Side-chain replacements in a minibinder against an Anthocerotibacteraceae response regulator

The starting design is a 65-residue minibinder that lays two helices, joined by a loop, against a response regulator from Anthocerotibacteraceae. Every structure and every effect on binding described here is predicted by computation, not measured.

The target, possibly one domain of the full protein: MQKKLIVDQILFVDDDPAQCFLIKHCLSKDYQVTTAANVAEALVILQQLRPALVITDIVMPQASGFELAKAIQASDHAGQFPIVFISGENSLANRINSYRSGGEYFMSKPWSREELLAMVASSLRRSRNSRPLAMA

The starting binder: MTESEQYLENLEEALAAQRAHLAEYRALGEEDEEFRRKLEAAAEDWIEAILDMIEEHRREERAAQ

Predicted structure:
């Protein structure tokens, strides 16, 4: 049983419907998950949704996850939530580019359910720690 | 392999991957010190989350015995 007063909302962006289905299965016990198949759909959703976390694939048709992050940075959503990039390419250069593009974390494919849960927990915890200090 | 053993194995693989990334970032000749600290912090935060999950799982297993 979840004890949250407010359920954290996660936006997942990936053009692969199998990935979208899998993410919902892994995360929906603890979070409310909304999926988008591309950058344009994600931006429409963001007009109506204020997620606690955005997870996006880098390589997608038409526009990349980096272009999504840039659009978020240029909008009223800038700095409101962490962005995580997922990629099938785990090169040092790709990881560095992800962090320079505003990513808080990078996760490689294939990912396990456990790896995903650890990443989500870390992302949300770090976002909360950037708020004013509570008691030490 | 049991579900518990698979759970721990997946976390141990993720842990090893993040420790390798942390070593790469520490060896990186990045002149932007704040950016280098961002890279290291990301790996360190993830490592901490993974270790917490491993410890909690083992604690739950002991409590169920």
């Amino acid at each position: 049983m979840q004890k949250k007063l407010i359920v954290d909302q996660i936006l997942f962006v990936d053009d692969d419907p199998a990935q979208c289905f899998l993410i919902k299965h892994c995360l929906s016990k603890d979070y409310q998950v909304t999926t988008a198949a591309n950058v344009a759909e994600a931006l429409v959703i963001l007009q109506q949704l204020r997620p606690a976390l955005v997870i996006t694939d880098i390589v997608m048709p038409q526009a990349s996850g980096f272009e999504l992050a840039k659009a978020i940075q240029a909008s009223d959503h800038a700095g409101q939530f962490p962005i995580v990039f997922i990629s099938g390419e785990n090169s040092l250069a790709n990881r560095i580019n992800s962090y320079r593009s505003g990513g808080e974390y990078f996760m490689s494919k294939p990912w396990s359910r456990e790896e995903l849960l650890a990443m989500v927990a870390s992302s949300l915890r770090r976002s909360r720690n950037s708020r004013p200090l509570a008691m030490a | 392999m049991t579900e518990s053993e698979q759970y721990l194995e997946n976390l141990e693989e993720a842990l090893a991957a993040q420790r390798a990334h942390l070593a790469e970032y520490r060896a990186l000749g990045e002149e932007d010190e704040e950016f280098r600290r961002k890279l290291e912090a990301a790996a360190e935060d993830w490592i901490e989350a993974i270790l917490d999950m491993i410890e909690e799982h083992r604690r739950e297993e002991r409590a169920a015995q």

On the binder's first helix, Tyr7, Asn10 and Leu11 gather around target Glu114, while His21, Glu24 and Tyr25 meet target Arg95. The second helix runs from target Tyr99 and Tyr105 to the target helix bearing Ala118, Ser122, Arg125 and Arg126. Each mutant is built on, and compared with, the best design so far, called the incumbent.

The first mutant carries Leu11→Met, in the first helix, where leucine rests against target Glu114. Predicted affinity falls. Methionine reaches the same glutamate, while binder Trp46 trades target Ala118 for Tyr105. The branched leucine may hold this end of the interface more steadily than a flexible methionine.

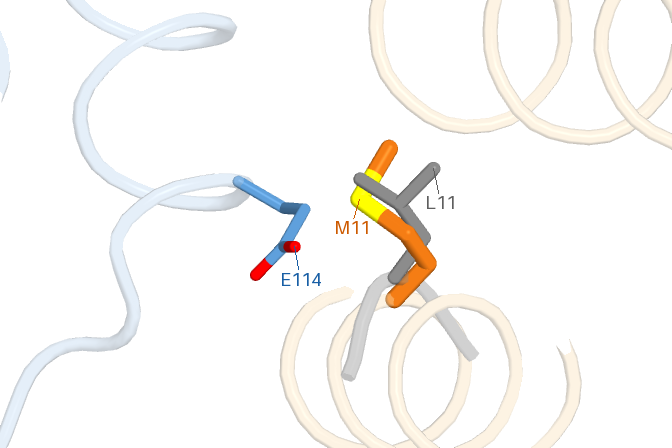
Leu11→Met beside target Glu114, with the old side chain in gray, the new one in orange and the target residue in blue. In every panel, a dashed line is a polar contact in that particular model; the text counts only contacts that most of the models share.

Ala49→Phe enlarges a second-helix residue that only grazes target Ala118, Ser122 and Arg125. The mutant scores below the incumbent. The ring lies against these residues and target Ala121, but binder Ala42 and Asp45 lose their packing against target Tyr105, and binder Trp46 exchanges target Glu115 for Tyr105. So bulky a group probably disturbs the seating of the helix.

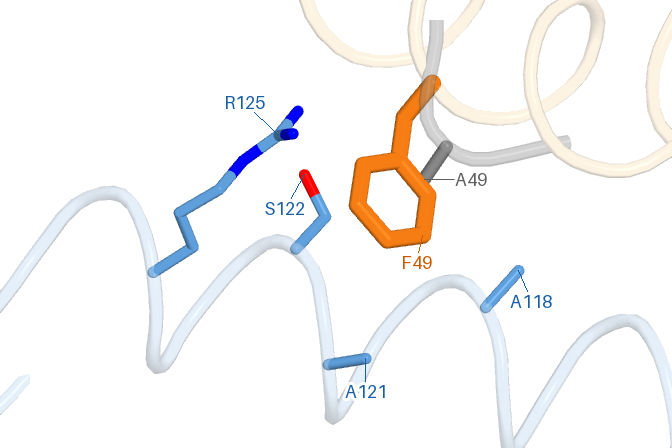
Ala49→Phe with target Ala118, Ala121, Ser122 and Arg125.

In the loop, Glu30→Leu replaces a side chain that forms a salt bridge with target Arg100. The change is predicted to be harmless but brings no gain, and it is not kept. Leucine finds no lasting partner, and binder Leu28 shifts from target Ile96 to Leu92. The bridge seems to contribute little, as is common for ion pairs exposed to water.

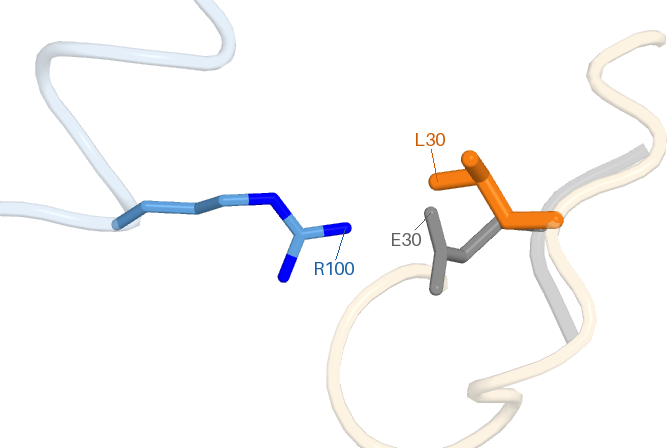
Glu30→Leu with target Arg100.

Ala42→Trp alters the second helix where a methyl group sits against target Tyr99 and Tyr105. It is expected to reduce affinity. Tryptophan keeps both tyrosines and reaches target Glu104 and Arg126, yet binder Lys38 loses its hydrogen bond to the target Tyr99 backbone, and binder Trp46 leaves target Glu115. Alanine likely allows a close approach that is worth more than the added surface.

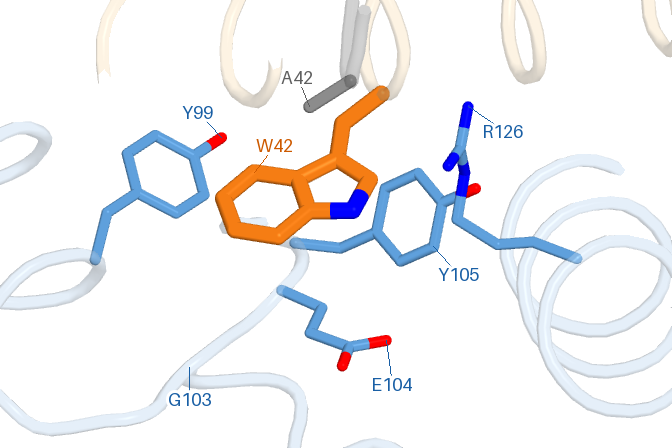
Ala42→Trp among target Tyr99, Gly103, Glu104, Tyr105 and Arg126.

One turn earlier, Lys38→Gln changes a residue that lies along target Tyr99 and hydrogen-bonds to the target backbone at Tyr99 and Gly103. Predicted affinity is about the same, and lysine stays. Glutamine gives up those contacts and merely brushes target Arg126, while binder Trp46 picks up target Tyr105. Either the lysine's bonds add little or the new packing offsets their loss.

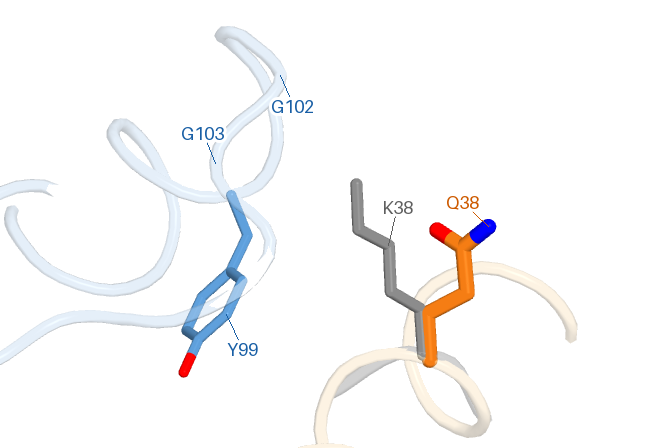
Lys38→Gln with target Tyr99, Gly102 and Gly103.

Asp45→Val replaces a second-helix aspartate that touches and hydrogen-bonds to target Tyr105, makes a backbone hydrogen bond with target Ser122 and pairs with target Arg126. Predicted affinity falls. Valine only rests against Ser122, and binder Lys38 loses its bond to the target Tyr99 backbone. This polar patch appears to suit a carboxylate, whose charge and hydrogen bonding valine cannot supply.

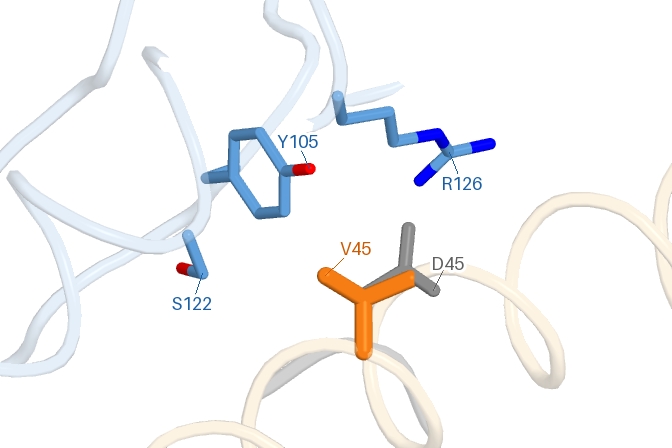
Asp45→Val with target Tyr105, Ser122 and Arg126.

Ala49→Asn puts an amide where alanine lightly meets target Ala118, Ser122 and Arg125. The mutant scores about level with the incumbent and is set aside. Asparagine hydrogen-bonds to Arg125 and the Ala118 backbone; binder Trp46 gains target Tyr105, and binder Met53 loses target Leu117. The new bonds may only repay the cost of stripping water from the amide.

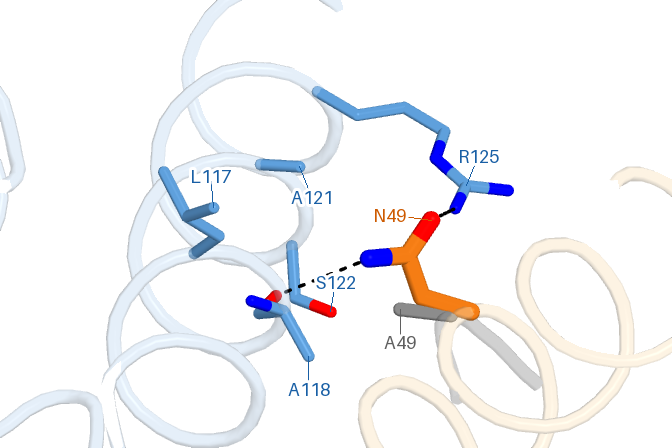
Ala49→Asn with target Leu117, Ala118, Ala121, Ser122 and Arg125.

Phe35→Tyr adds a hydroxyl to a ring, early in the second helix, that nestles against target Ile96, Tyr99 and Arg100. The replacement is predicted to be harmful. The mutant cannot be placed reliably on the target, so its contacts are unknown. One possibility is that the hydroxyl is poorly accommodated in this largely nonpolar contact.

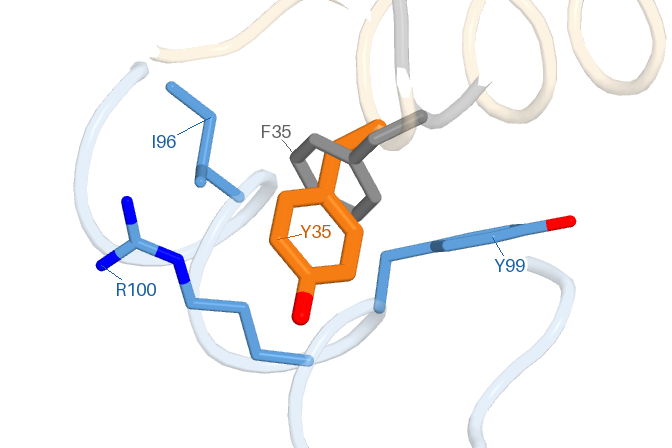
Phe35→Tyr with target Ile96, Tyr99 and Arg100.

In the first helix, Asn10→Asp converts an amide that touches target Ser112 and Glu114 and hydrogen-bonds to the latter. Predicted affinity falls sharply, and no dependable bound arrangement emerges. Chemistry suggests a reason: the aspartate side chain cannot ordinarily donate that hydrogen bond, and it brings a negative charge up to the glutamate.

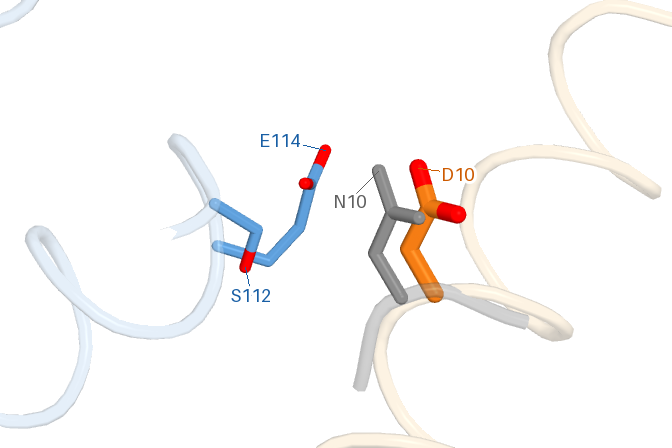
Asn10→Asp with target Ser112 and Glu114.

Farther along that helix, Glu24→Tyr exchanges the salt-bridge partner of target Arg95 for an aromatic ring. The mutant scores far below the incumbent. Its position on the target is uncertain, but the lost charge pairing, the added bulk or both could be responsible.

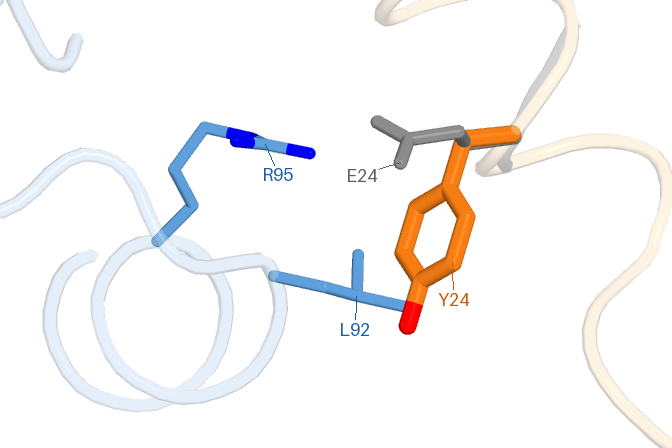
Glu24→Tyr with target Leu92 and Arg95, the mutant laid onto the earlier design's pose.

Phe35→Gln substitutes a flexible polar chain for the ring that lies against target Ile96, Tyr99 and Arg100. It is expected to reduce affinity. The modelled complex is too uncertain to yield contacts. Taken with the tyrosine result, the outcome suggests that this site prefers a wholly nonpolar side chain.

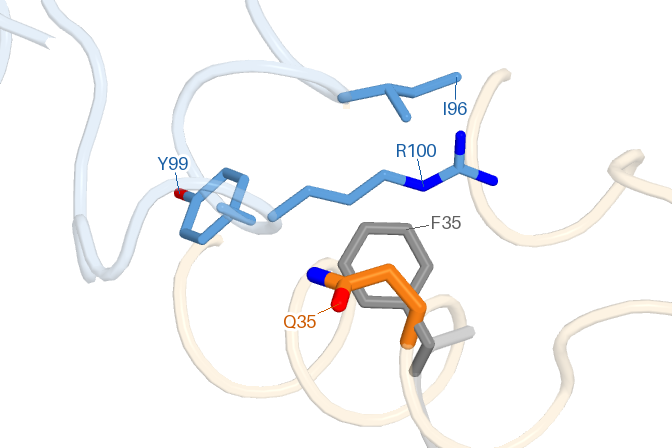
Phe35→Gln with target Ile96, Tyr99 and Arg100.

Ala49→Thr introduces a small, branched alcohol where alanine skims target Ala118, Ser122 and Arg125. Predicted affinity rises, and this mutant becomes the incumbent. Threonine fits against Ala118 and Ser122 and hydrogen-bonds to Arg125. Binder Trp46 gains target Tyr105 and binder Met53 loses target Leu117, but the same shifts accompany asparagine without benefit. The likelier advantage is that threonine combines packing with a hydrogen bond while avoiding the bulk of phenylalanine.

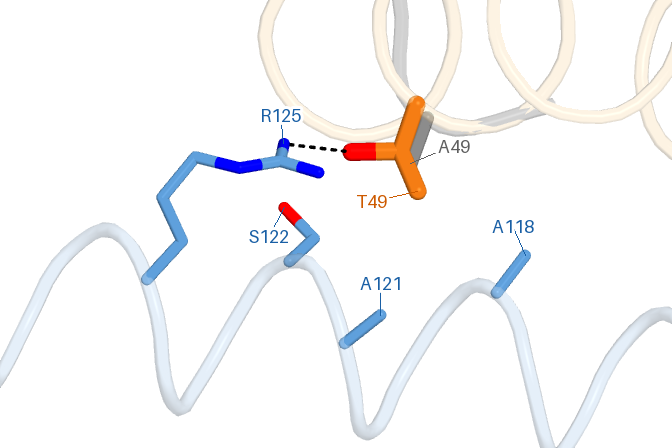
Ala49→Thr with target Ala118, Ala121, Ser122 and Arg125.

With Thr49 carried forward, Gln18→Asn shortens a first-helix residue that has no persistent contact with the target. The mutant scores below the incumbent. Asparagine has no such contact either, so the interface does not explain the result; its lower tendency to form helices might.

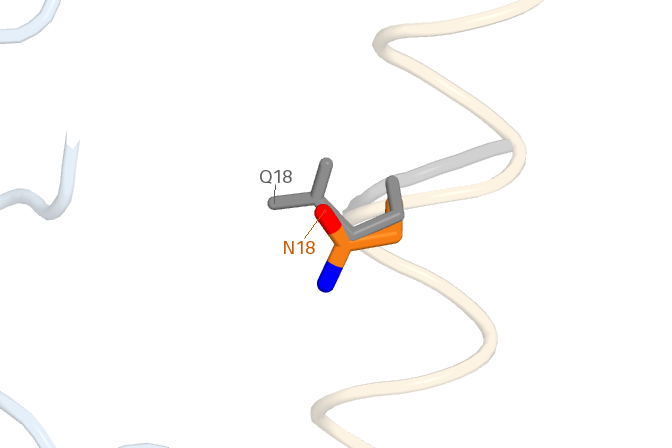
Gln18→Asn, with no target residue near enough to be drawn.

Phe35→Tyr is next made in the Thr49 background, at the ring that meets target Ile96, Tyr99 and Arg100. Predicted affinity falls steeply. Tyrosine retains Tyr99 and Arg100 but not Ile96, and binder Ala42 parts from target Tyr99. New contacts from binder His21, Tyr25 and Asp45 to target Asn90, Arg95 and Arg126, respectively, do not make up the difference. The hydroxyl plausibly displaces the ring from its nonpolar seat.

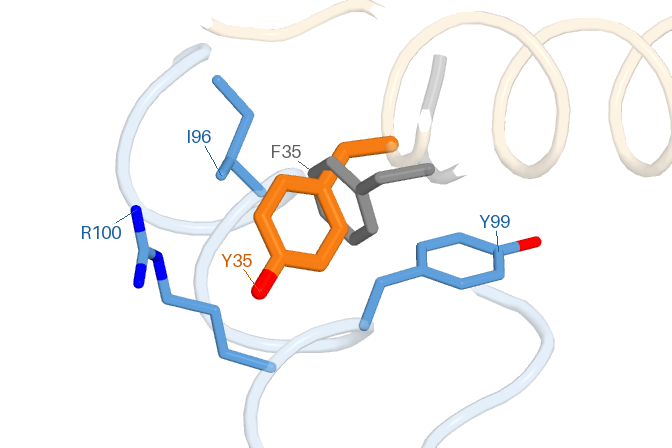
Phe35→Tyr in the Thr49 design, with target Ile96, Tyr99 and Arg100.

Asp32→Tyr changes a loop residue that does not steadily engage the target. It is predicted to be harmful. Tyrosine also stays clear of the target, and binder Phe35 loses target Ile96, although binder His21 bonds to target Asn90 and binder Asp52 pairs with target Arg125. Aspartate often stabilizes the start of a helix, and here it may help position Phe35.

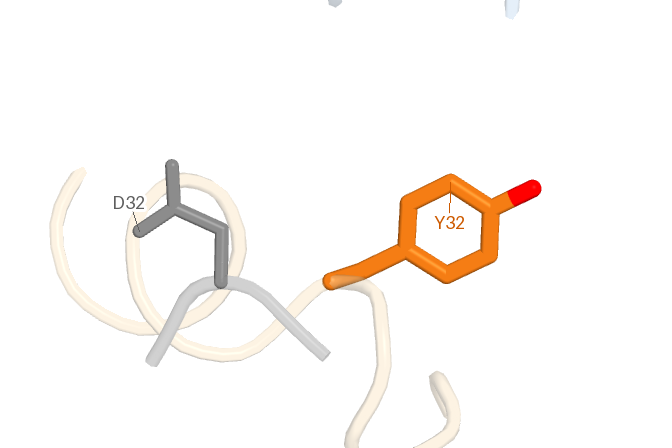
Asp32→Tyr, the old binder laid onto the new pose, with no target residue near enough to be drawn.

Trp46→Met replaces a large ring in the middle of the second helix, which in the incumbent contacts target Tyr105, Met107 and Met119. It is expected to enhance affinity greatly, and the mutant becomes the incumbent. Methionine keeps Tyr105 and Met119 and trades Met107 for target Ala118. A slender, flexible chain probably conforms to this hydrophobic patch better than the rigid indole.

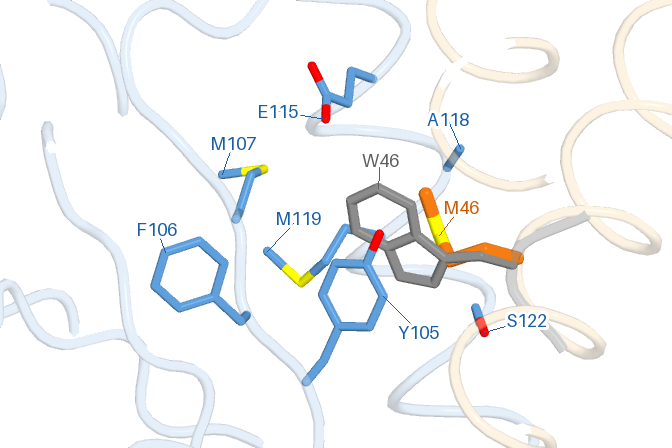
Trp46→Met among target Tyr105, Phe106, Met107, Glu115, Ala118, Met119 and Ser122.

Asp32→Tyr is then made in the design bearing Met46 and Thr49, where the loop aspartate still lacks a steady target partner. Predicted affinity falls. Tyrosine now reaches target Ile96, but binder Phe35 loses that residue, binder Glu30 loses its bridge to target Arg100, and binder Lys38 loses its bond to the target Tyr99 backbone. In both backgrounds, the likely cost is a disturbed loop that draws Phe35 off Ile96.

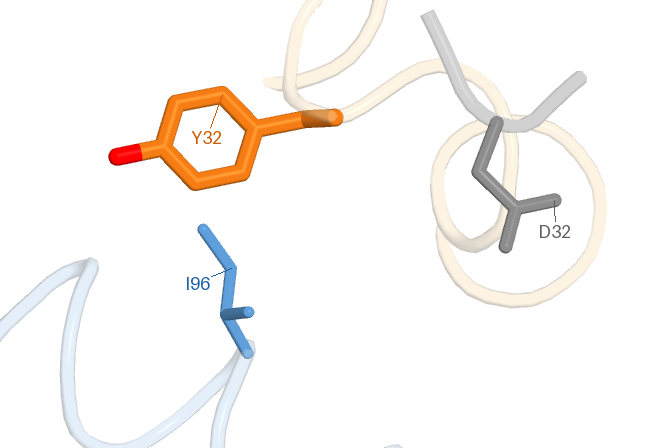
Asp32→Tyr with target Ile96, the old binder laid onto the new pose.

The best design overall is Trp46→Met/Ala49→Thr, which has a confidently modelled interface and a predicted affinity far above that of the starting binder.

Its sequence: MTESEQYLENLEEALAAQRAHLAEYRALGEEDEEFRRKLEAAAEDMIETILDMIEEHRREERAAQ

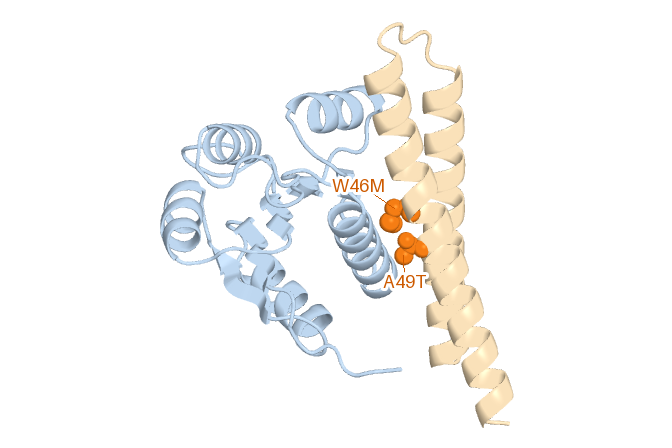
The whole final complex, with the target in pale blue, the binder in pale orange and the Met46 and Thr49 side chains as orange spheres.

The predictions favor a binder whose second helix fits closely against the target with side chains of modest size. Binder position 46 does best with a flexible hydrophobic residue, methionine, against target Tyr105, Ala118 and Met119, a benefit examined only alongside Thr49. Position 49 favors a small residue that can both pack against target Ala118 and Ser122 and hydrogen-bond to Arg125. Position 42 favors alanine beside target Tyr99 and Tyr105, and position 35 favors phenylalanine against target Ile96, Tyr99 and Arg100.

Around this core, the predictions favor keeping binder Asn10 as a hydrogen-bond donor to target Glu114, with Leu11 packed alongside, and the acidic binder residues Glu24 and Asp45 opposite target Arg95 and Arg126. Binder Glu30 and Lys38 each tolerate the one replacement tried. The predictions disfavor large rings at binder positions 42 and 49, even though they add contacts, along with polar groups at 35 and a negative charge at 10. They also disfavor asparagine at 18 and tyrosine at 32, which suggests that residues outside the interface matter by holding the contacting ones in place.